Student: The target is a transcriptional regulator HTH-type FeoC domain-containing protein from Paracoccaceae.

Target sequence: MLMDIRAYVQDRGRASLSDIALHFRRDPEALRGMLAHWVAKGTLRHQIAAPSCAKSTGCGGCSCDASGFETYEFIAPAAEFGS

Starting antibody Fv: VH: QVQLQESGAGLVKPSETLSLTCGVAGGSISGYLWSWIRQPPGKGLEWIGEILVGVSPDYNPSLKSRVTISVDTSKSQFSLKLSSVTAADTAVYYCARYGRNSPYKDTLAYWGQGTLVTVSS VL: DIQMTQSPSILSASVGDRVTITCRASQSIYSFLAWYQQKPGKAPTLVIYDASKLQSGVPSRFSGTESGTEFTLTISSLQPDDFATYYCQQHYRDPTTFGQGTKLEIK

Co-folded model of the target and the binder:
């Protein structure tokens, strides 16, 4: 599971927590520990975005489910000469 | 430097449970991925499963119904139980830790010395 | 599961030879491949990580290369200490899997 989650995000470049949870048929909270491992290693970057719809509509902002706003991005090894 | 030491009974009867413990010295058990690997005599390496503190263990599908891996942070130990053993489970059992020096260093950099477990009546 | 196929199964060579061991993955694993050396009665030791990077303390005569799904461990000038069994391992997807091993024997 741990390697499969990293591979899933790697193959797509980026995935939301809700997308990952749907793909693996797991509770998003159960996946956070595994994803946090890869974030701590620097393999993934965790982002919680406030979408542009957050303030302009009813229902207390953009989302009642934060998993749709959380994304994980695969961090490729730094290119030594890409800069 | 982290040091790993396997311990447990070297002889197990068929249908019983194989039980091993890996003692971890010289480093933290939290924040690292810990693994069990076995090697039948004269054969290759087989990954059994792995555990990260605070996360459910992950197992080789071929063994999943019989294997339990657990961690005891207070004793700096992690353990293997393999139920309903047969002669096919005779092997050298290794505990190991994955490296952590880079995002892509997911390799078994630290190994215990290994312990032979024989399944025999 | 990703299968790792090593060749040859047994390799006979002399001190000073250049030897090459090959590992082929059944699907793309990018650079998520490691090479291990194992001597009789001992635990495996890491030689190469990330397909081509030399582990600390490993002699520079060892090198790793990749091309697609094919990975190669090369020893440029074989020394007596290098006679052992070599395993590749993929760690791209679960379950992590090993090649069946290559026994490097003295000729």
């Amino acid at each position: 599971m741990l390697m499969d989650i990293r591979a899933y995000v790697q193959d797509r470049g980026r995935a939301s927590l809700s997308d990952i949870a749907l793909h693996f048929r797991r509770d998003p909270e159960a996946l956070r520990g595994m994803l946090a491992h890869w974030v701590a290693k620097g393999t993934l970057r965790h982002q919680i975005a406030a979408p542009s719809c957050a303030k302009s509509t009813g229902c207390g902002g953009c989302s009642c489910d934060a998993s749709g706003f959380e994304t994980y991005e695969f961090i490729a090894p730094a290119a030594e000469f890409g800069s | 430097q982290v040091q790993l030491q396997e311990s447990g009974a070297g002889l197990v009867k068929p249908s019983e449970t194989l039980s091993l413990t890996c003692g971890v010295a010289g480093g933290s058990i939290s924040g690292y991925l810990w693994s069990w690997i076995r090697q039948p005599p004269g054969k290759g390496l087989e990954w059994i499963g792995e555990i990260l503190v605070g996360v459910s263990p992950d197992y080789n599908p071929s063994l999943k119904s019989r294997v339990t891996i657990s961690v005891d942070t207070s004793k700096s130990q992690f353990s293997l139980k393999l139920s309903s053993v047969t002669a096919a489970d005779t092997a050298v059992y290794y505990c190991a830790r994955y490296g952590r020096n880079s995002p892509y260093k997911d390799t078994l950099a630290y190994w215990g010395q290994g312990t032979l477990v024989t399944v025999s009546s | 599961d990703i299968q790792m196929t090593q060749s040859p199964s047994i390799l006979s060579a002399s001190v000073g030879d250049r030897v090459t061991i090959t590992c082929r993955a059944s699907q793309s694993i990018y650079s998520f491949l490691a090479w291990y050396q194992q001597k009789p009665g001992k635990a495996p030791t890491l030689v190469i990580y990330d397909a081509s990077k030399l582990q600390s303390g490993v002699p520079s005569r060892f090198s790793g290369t990749e091309s697609g799904t094919e990975f190669t461990l090369t020893i440029s000038s074989l020394q007596p200490d290098d006679f052992a069994t070599y395993y590749c391992q993929q760690h791209y997807r679960d379950p992590t899997t090993f090649g069946q091993g290559t026994k490097l024997e003295i000729k």

Tutor: Every structure and every verdict on binding here comes from computation, with no measurement behind it.

Student: Numbering sequentially along the heavy chain (HC), light chain (LC) and target, what does LC Asp94Leu do?

Tutor: It is predicted to bind far more weakly than the start. In CDR-L3, Asp94 hydrogen-bonds to the backbone of target Met1, Leu2, Met3 and Asp4, where a helix begins. A carboxylate suits the exposed amides at a helix's start, apparently despite the like charge of target Asp4. Leucine's side chain cannot accept those bonds, and the variant has no reliable pose.

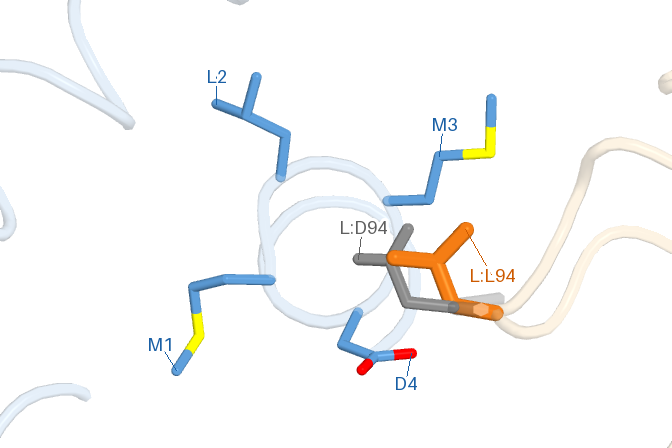
LC Asp94Leu beside target Met1 to Asp4, with the old side chain gray, the new one orange and target residues blue. The close-ups each come from a single predicted structure, whose polar contacts are dashed; only those that persist from model to model count as bonds in the text.

Student: What about LC Asp94Arg?

Tutor: This is also expected to be a much weaker binder, with no dependable placement. Arginine might seem a partner for target Asp4, but a helix's amino end favors negative charge, which probably matters more.

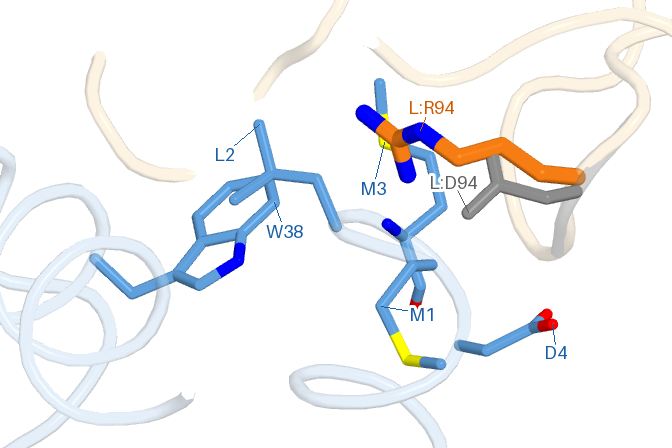
LC Asp94Arg, overlaid on the incumbent's pose, with target Met1 to Asp4 and Trp38.

Student: And HC Asp106Ile together with LC Asp94Arg?

Tutor: The pair is predicted to impair binding severely. In CDR-H3, Asp106 rests against target Trp38 and forms a salt bridge with target Lys41, which isoleucine cannot make. No trustworthy pose emerges, but LC Asp94Arg does that alone, so the HC mutation's share is unknown.

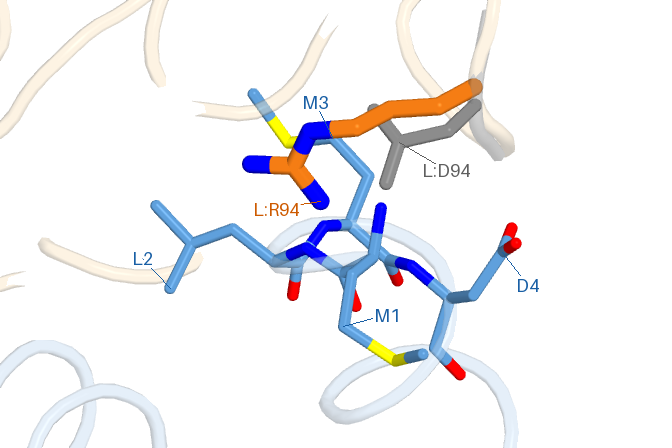
LC Asp94Arg from the paired variant, overlaid on the incumbent's pose, with target Met1 to Asp4.

Student: How does LC Tyr92Leu fare?

Tutor: It is expected to reduce affinity sharply. This CDR-L3 tyrosine lies against target Ala7 and hydrogen-bonds to target Asp11, while its backbone bonds to target Arg6. The new contacts are uncertain, but losing the ring and hydroxyl is a plausible cause.

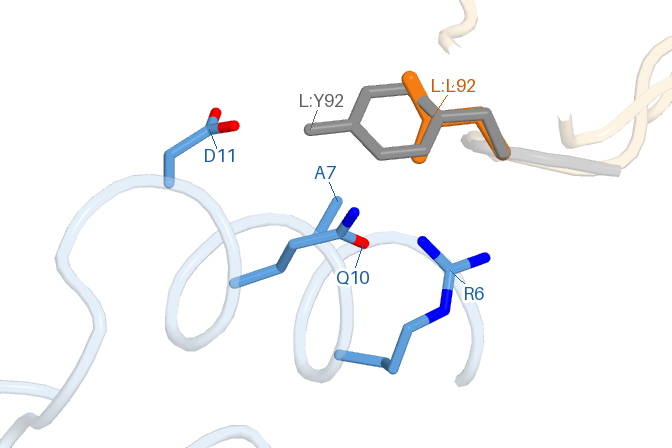
LC Tyr92Leu, overlaid on the incumbent's pose, with target Arg6, Ala7, Gln10 and Asp11.

Student: What happens with HC Tyr104Phe?

Tutor: The variant is predicted to bind more tightly and replaces the start as the incumbent. The CDR-H3 tyrosine touches target Phe74 and Pro77 and hydrogen-bonds to the backbone of target Ile75. Phenylalanine gives up that bond but contacts the whole stretch from Phe74 to Pro77. Broader nonpolar packing seems to outweigh the hydroxyl.

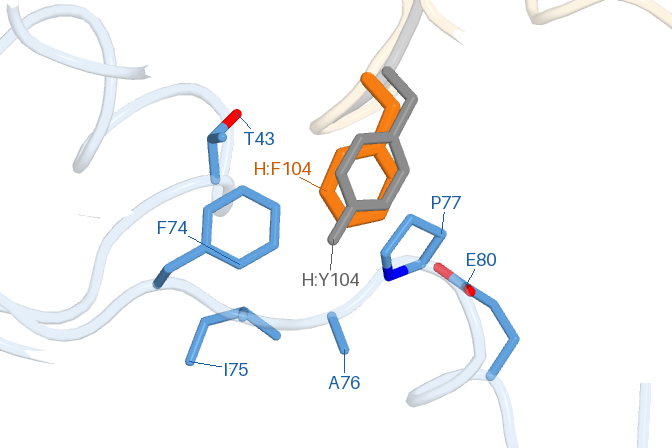
HC Tyr104Phe with target Thr43, Phe74 to Pro77 and Glu80.

Student: And HC Asp106Ser on that background?

Tutor: Binding is predicted to be far weaker, and the complex cannot be modelled with confidence. Serine is polar but short and neutral, suggesting that aspartate's charge near target Lys41, or its fit against target Trp38, matters.

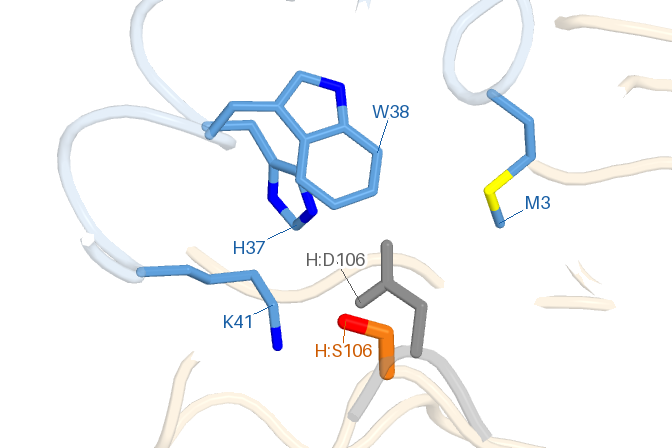
HC Asp106Ser, overlaid on the incumbent's pose, with target Met3, His37, Trp38 and Lys41.

Student: What does HC Gly99Leu do?

Tutor: It is predicted to impair binding greatly. This CDR-H3 glycine bonds to target Lys41 through its backbone. Leucine might crowd the loop or change its shape, though without a credible pose the contacts cannot settle the cause.

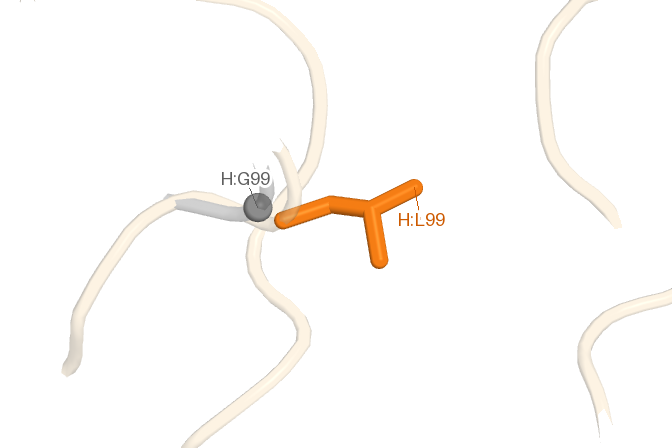
HC Gly99Leu, overlaid on the incumbent's pose, with no target residue near enough to draw.

Student: How about LC Phe32Tyr?

Tutor: This mutation is expected to enhance affinity and joins HC Phe104 in the incumbent. The CDR-L1 ring still sits against target Arg6 and Gln10, and now also hydrogen-bonds to Gln10. LC Tyr92 gains a bond to the backbone of target Ala7 too. The hydroxyl probably helps by adding a polar contact while preserving the packing.

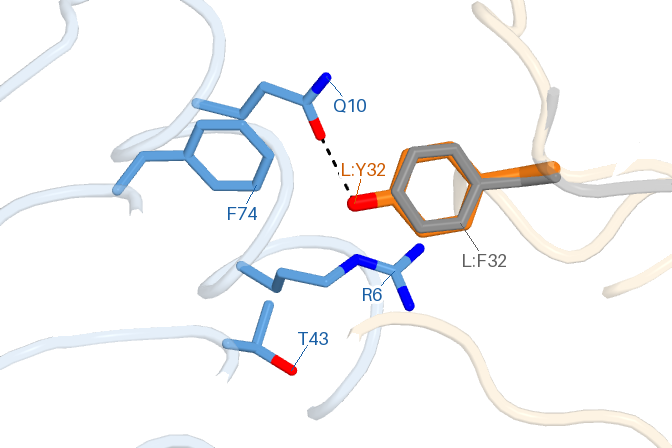
LC Phe32Tyr with target Arg6, Gln10, Thr43 and Phe74.

Student: And HC Lys105Ser?

Tutor: Predicted binding is about the same, so the incumbent stays. The CDR-H3 lysine only grazes target Lys41. Serine makes a backbone hydrogen bond to it, while LC Tyr92 loses its bond to target Ala7. These changes may cancel, or both may be minor.

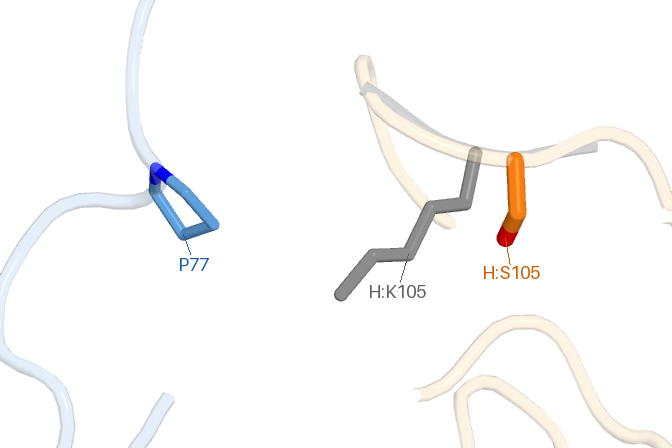
HC Lys105Ser with target Pro77.

Student: What comes of LC Tyr30Met?

Tutor: A much weaker binder is expected. In CDR-L1, Tyr30 leans on target Gln10 and hydrogen-bonds to target Asp11. The variant has no convincing pose, but methionine lacks both a flat ring and a hydroxyl, so it likely suits this polar patch poorly.

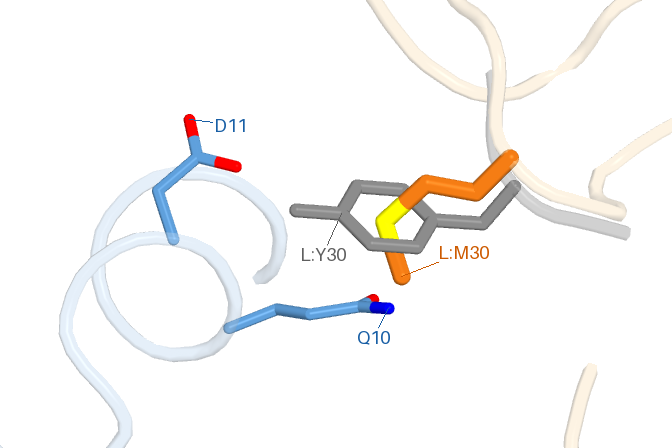
LC Tyr30Met, overlaid on the incumbent's pose, with target Gln10 and Asp11.

Student: What about HC Pro103Asp?

Tutor: Affinity is expected to be essentially unchanged, and proline stays. Its backbone, in CDR-H3, hydrogen-bonds to target Thr43, whereas aspartate finds no lasting contact. HC Phe104 also loses touch with target Pro77. Those contacts appear dispensable here.

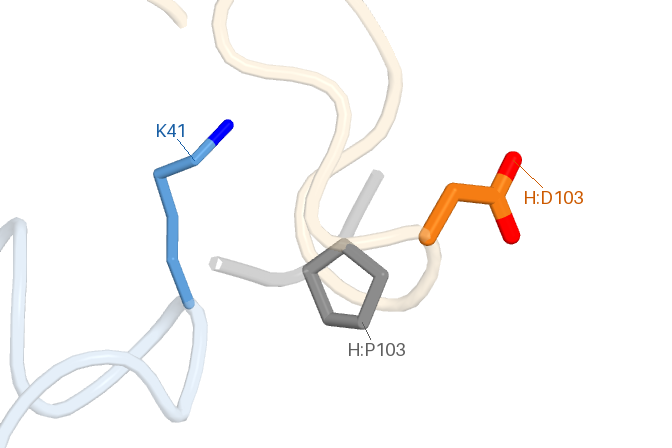
HC Pro103Asp with target Lys41.

Student: And LC Tyr32Ala with LC Asp94Asn?

Tutor: That variant is predicted to bind far more weakly, and its placement is unreliable. Alanine removes the ring that meets target Arg6 and Gln10, while asparagine keeps aspartate's approximate shape but removes the charge at the helix's start. Either or both could be responsible.

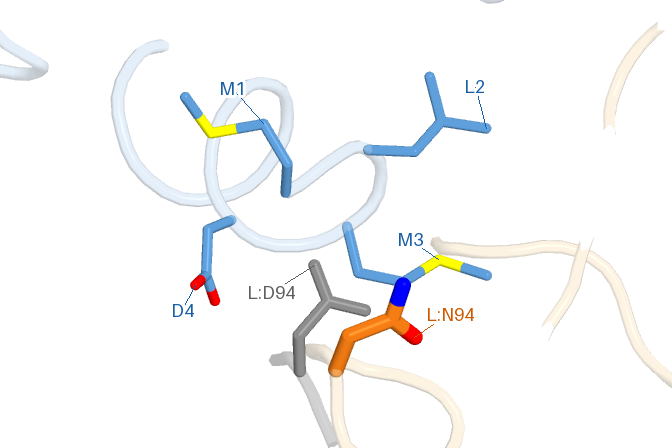
LC Asp94Asn, overlaid on the incumbent's pose, with target Met1 to Asp4.

Student: How do HC Tyr98Asp and HC Phe104Arg fare together?

Tutor: They are predicted to improve binding, and both enter the incumbent. In CDR-H3, position 98 trades packing against target Met3 for a salt bridge with target Lys41. Position 104 leaves its contacts with target Gly42, Thr43, Ile75 and Pro77, and arginine instead bonds to the backbone of target Ala78 and pairs with target Glu80. Meanwhile, HC Arg100 gains a backbone bond to Lys41, and HC Asp106 loses its bridge there. Better charge pairing may explain the gain, but neither mutation can take sole credit.

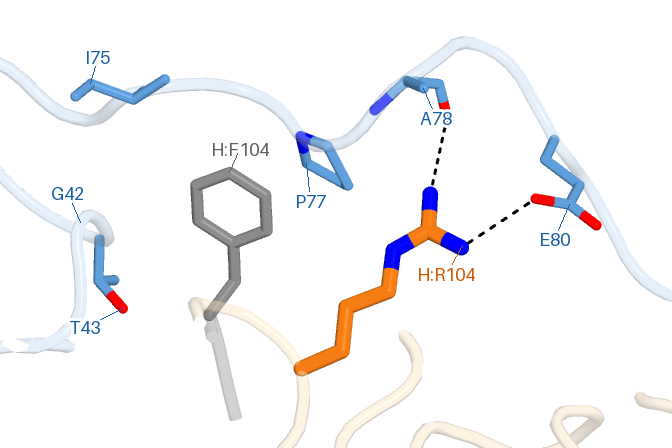
HC Phe104Arg with target Gly42, Thr43, Ile75, Pro77, Ala78 and Glu80.

Student: What about LC Arg93Ile with LC Asp94Val?

Tutor: They are expected to reduce affinity greatly. In CDR-L3, Arg93 contacts target Ala7 and forms a salt bridge with target Asp11. Two nonpolar side chains can supply neither that bridge nor aspartate's bonds to the helix's start. No reliable pose results, and the two effects cannot be separated.

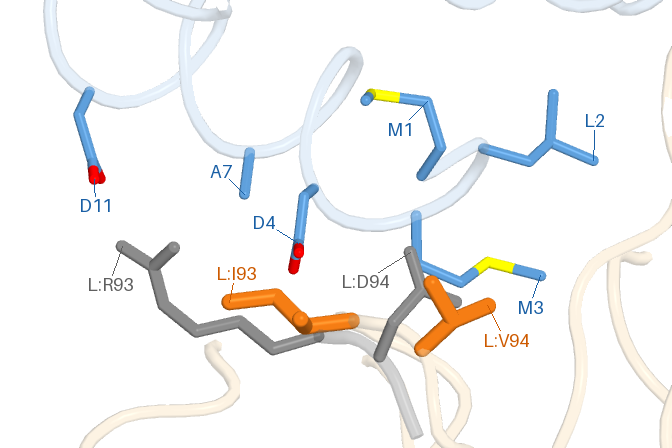
LC Arg93Ile and LC Asp94Val, overlaid on the incumbent's pose, with target Met1 to Asp4, Ala7 and Asp11.

Student: And HC Arg104Tyr?

Tutor: It is predicted to bind more weakly, so arginine stays. Tyrosine settles against target Thr43 and Pro77, giving up the links to target Ala78 and Glu80, and HC Arg100 loses its bond to target Lys41. Arginine's reach and charge probably make it preferable to tyrosine here, though this does not rank it against phenylalanine.

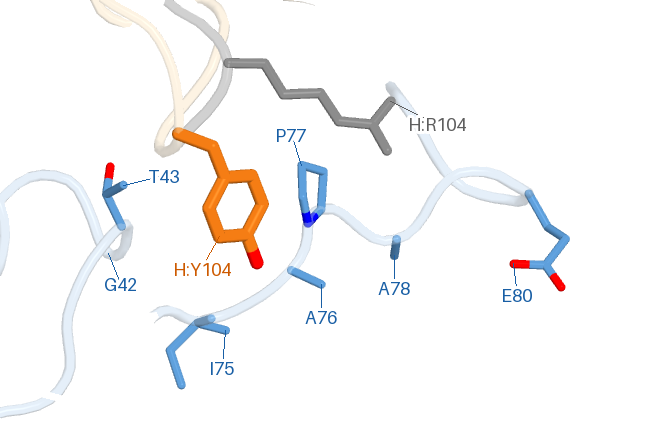
HC Arg104Tyr with target Gly42, Thr43, Ile75 to Ala78 and Glu80.

Student: Which design is best overall?

Tutor: The one carrying HC Tyr98Asp, HC Tyr104Arg and LC Phe32Tyr. It is predicted to bind far more tightly than the start, with a confidently modelled interface.

Its sequence: VH: QVQLQESGAGLVKPSETLSLTCGVAGGSISGYLWSWIRQPPGKGLEWIGEILVGVSPDYNPSLKSRVTISVDTSKSQFSLKLSSVTAADTAVYYCARDGRNSPRKDTLAYWGQGTLVTVSS VL: DIQMTQSPSILSASVGDRVTITCRASQSIYSYLAWYQQKPGKAPTLVIYDASKLQSGVPSRFSGTESGTEFTLTISSLQPDDFATYYCQQHYRDPTTFGQGTKLEIK

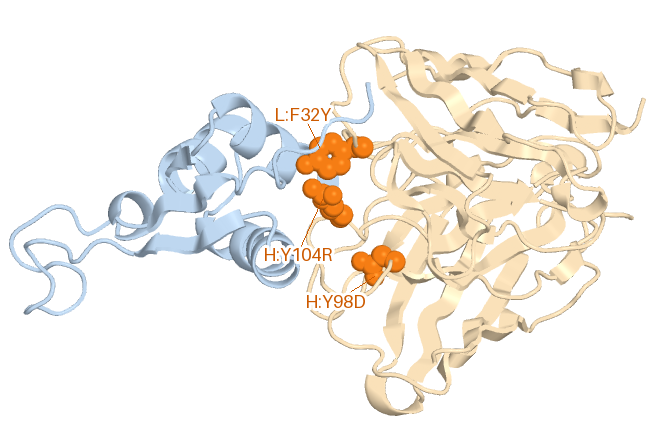
The whole final complex, with the target pale blue, the binder pale orange and side chains that differ from the start as orange spheres.

Student: So what does this target want from a binder?

Tutor: Along the target's first helix, the predictions favor LC Asp94 capping the amino end, and tyrosines at LC 30, 32 and 92 combining packing with hydrogen bonds around target Arg6, Ala7, Gln10 and Asp11. LC Arg93 also pairs with Asp11, though it is never varied alone.

In CDR-H3, they favor glycine at HC 99 and complementary charges. In the best design, HC Asp98 meets target Lys41, HC Asp106 now bridges to target Arg6 while resting on target Trp38, and HC Arg104 joins LC Lys53 at target Glu80. HC 103 and 105 each tolerate the one mutation tried.

The predictions argue against leucine or arginine at LC 94, replacing the tyrosines at LC 30 or 92 with aliphatic side chains, adding bulk at HC 99, and removing the acid at HC 106.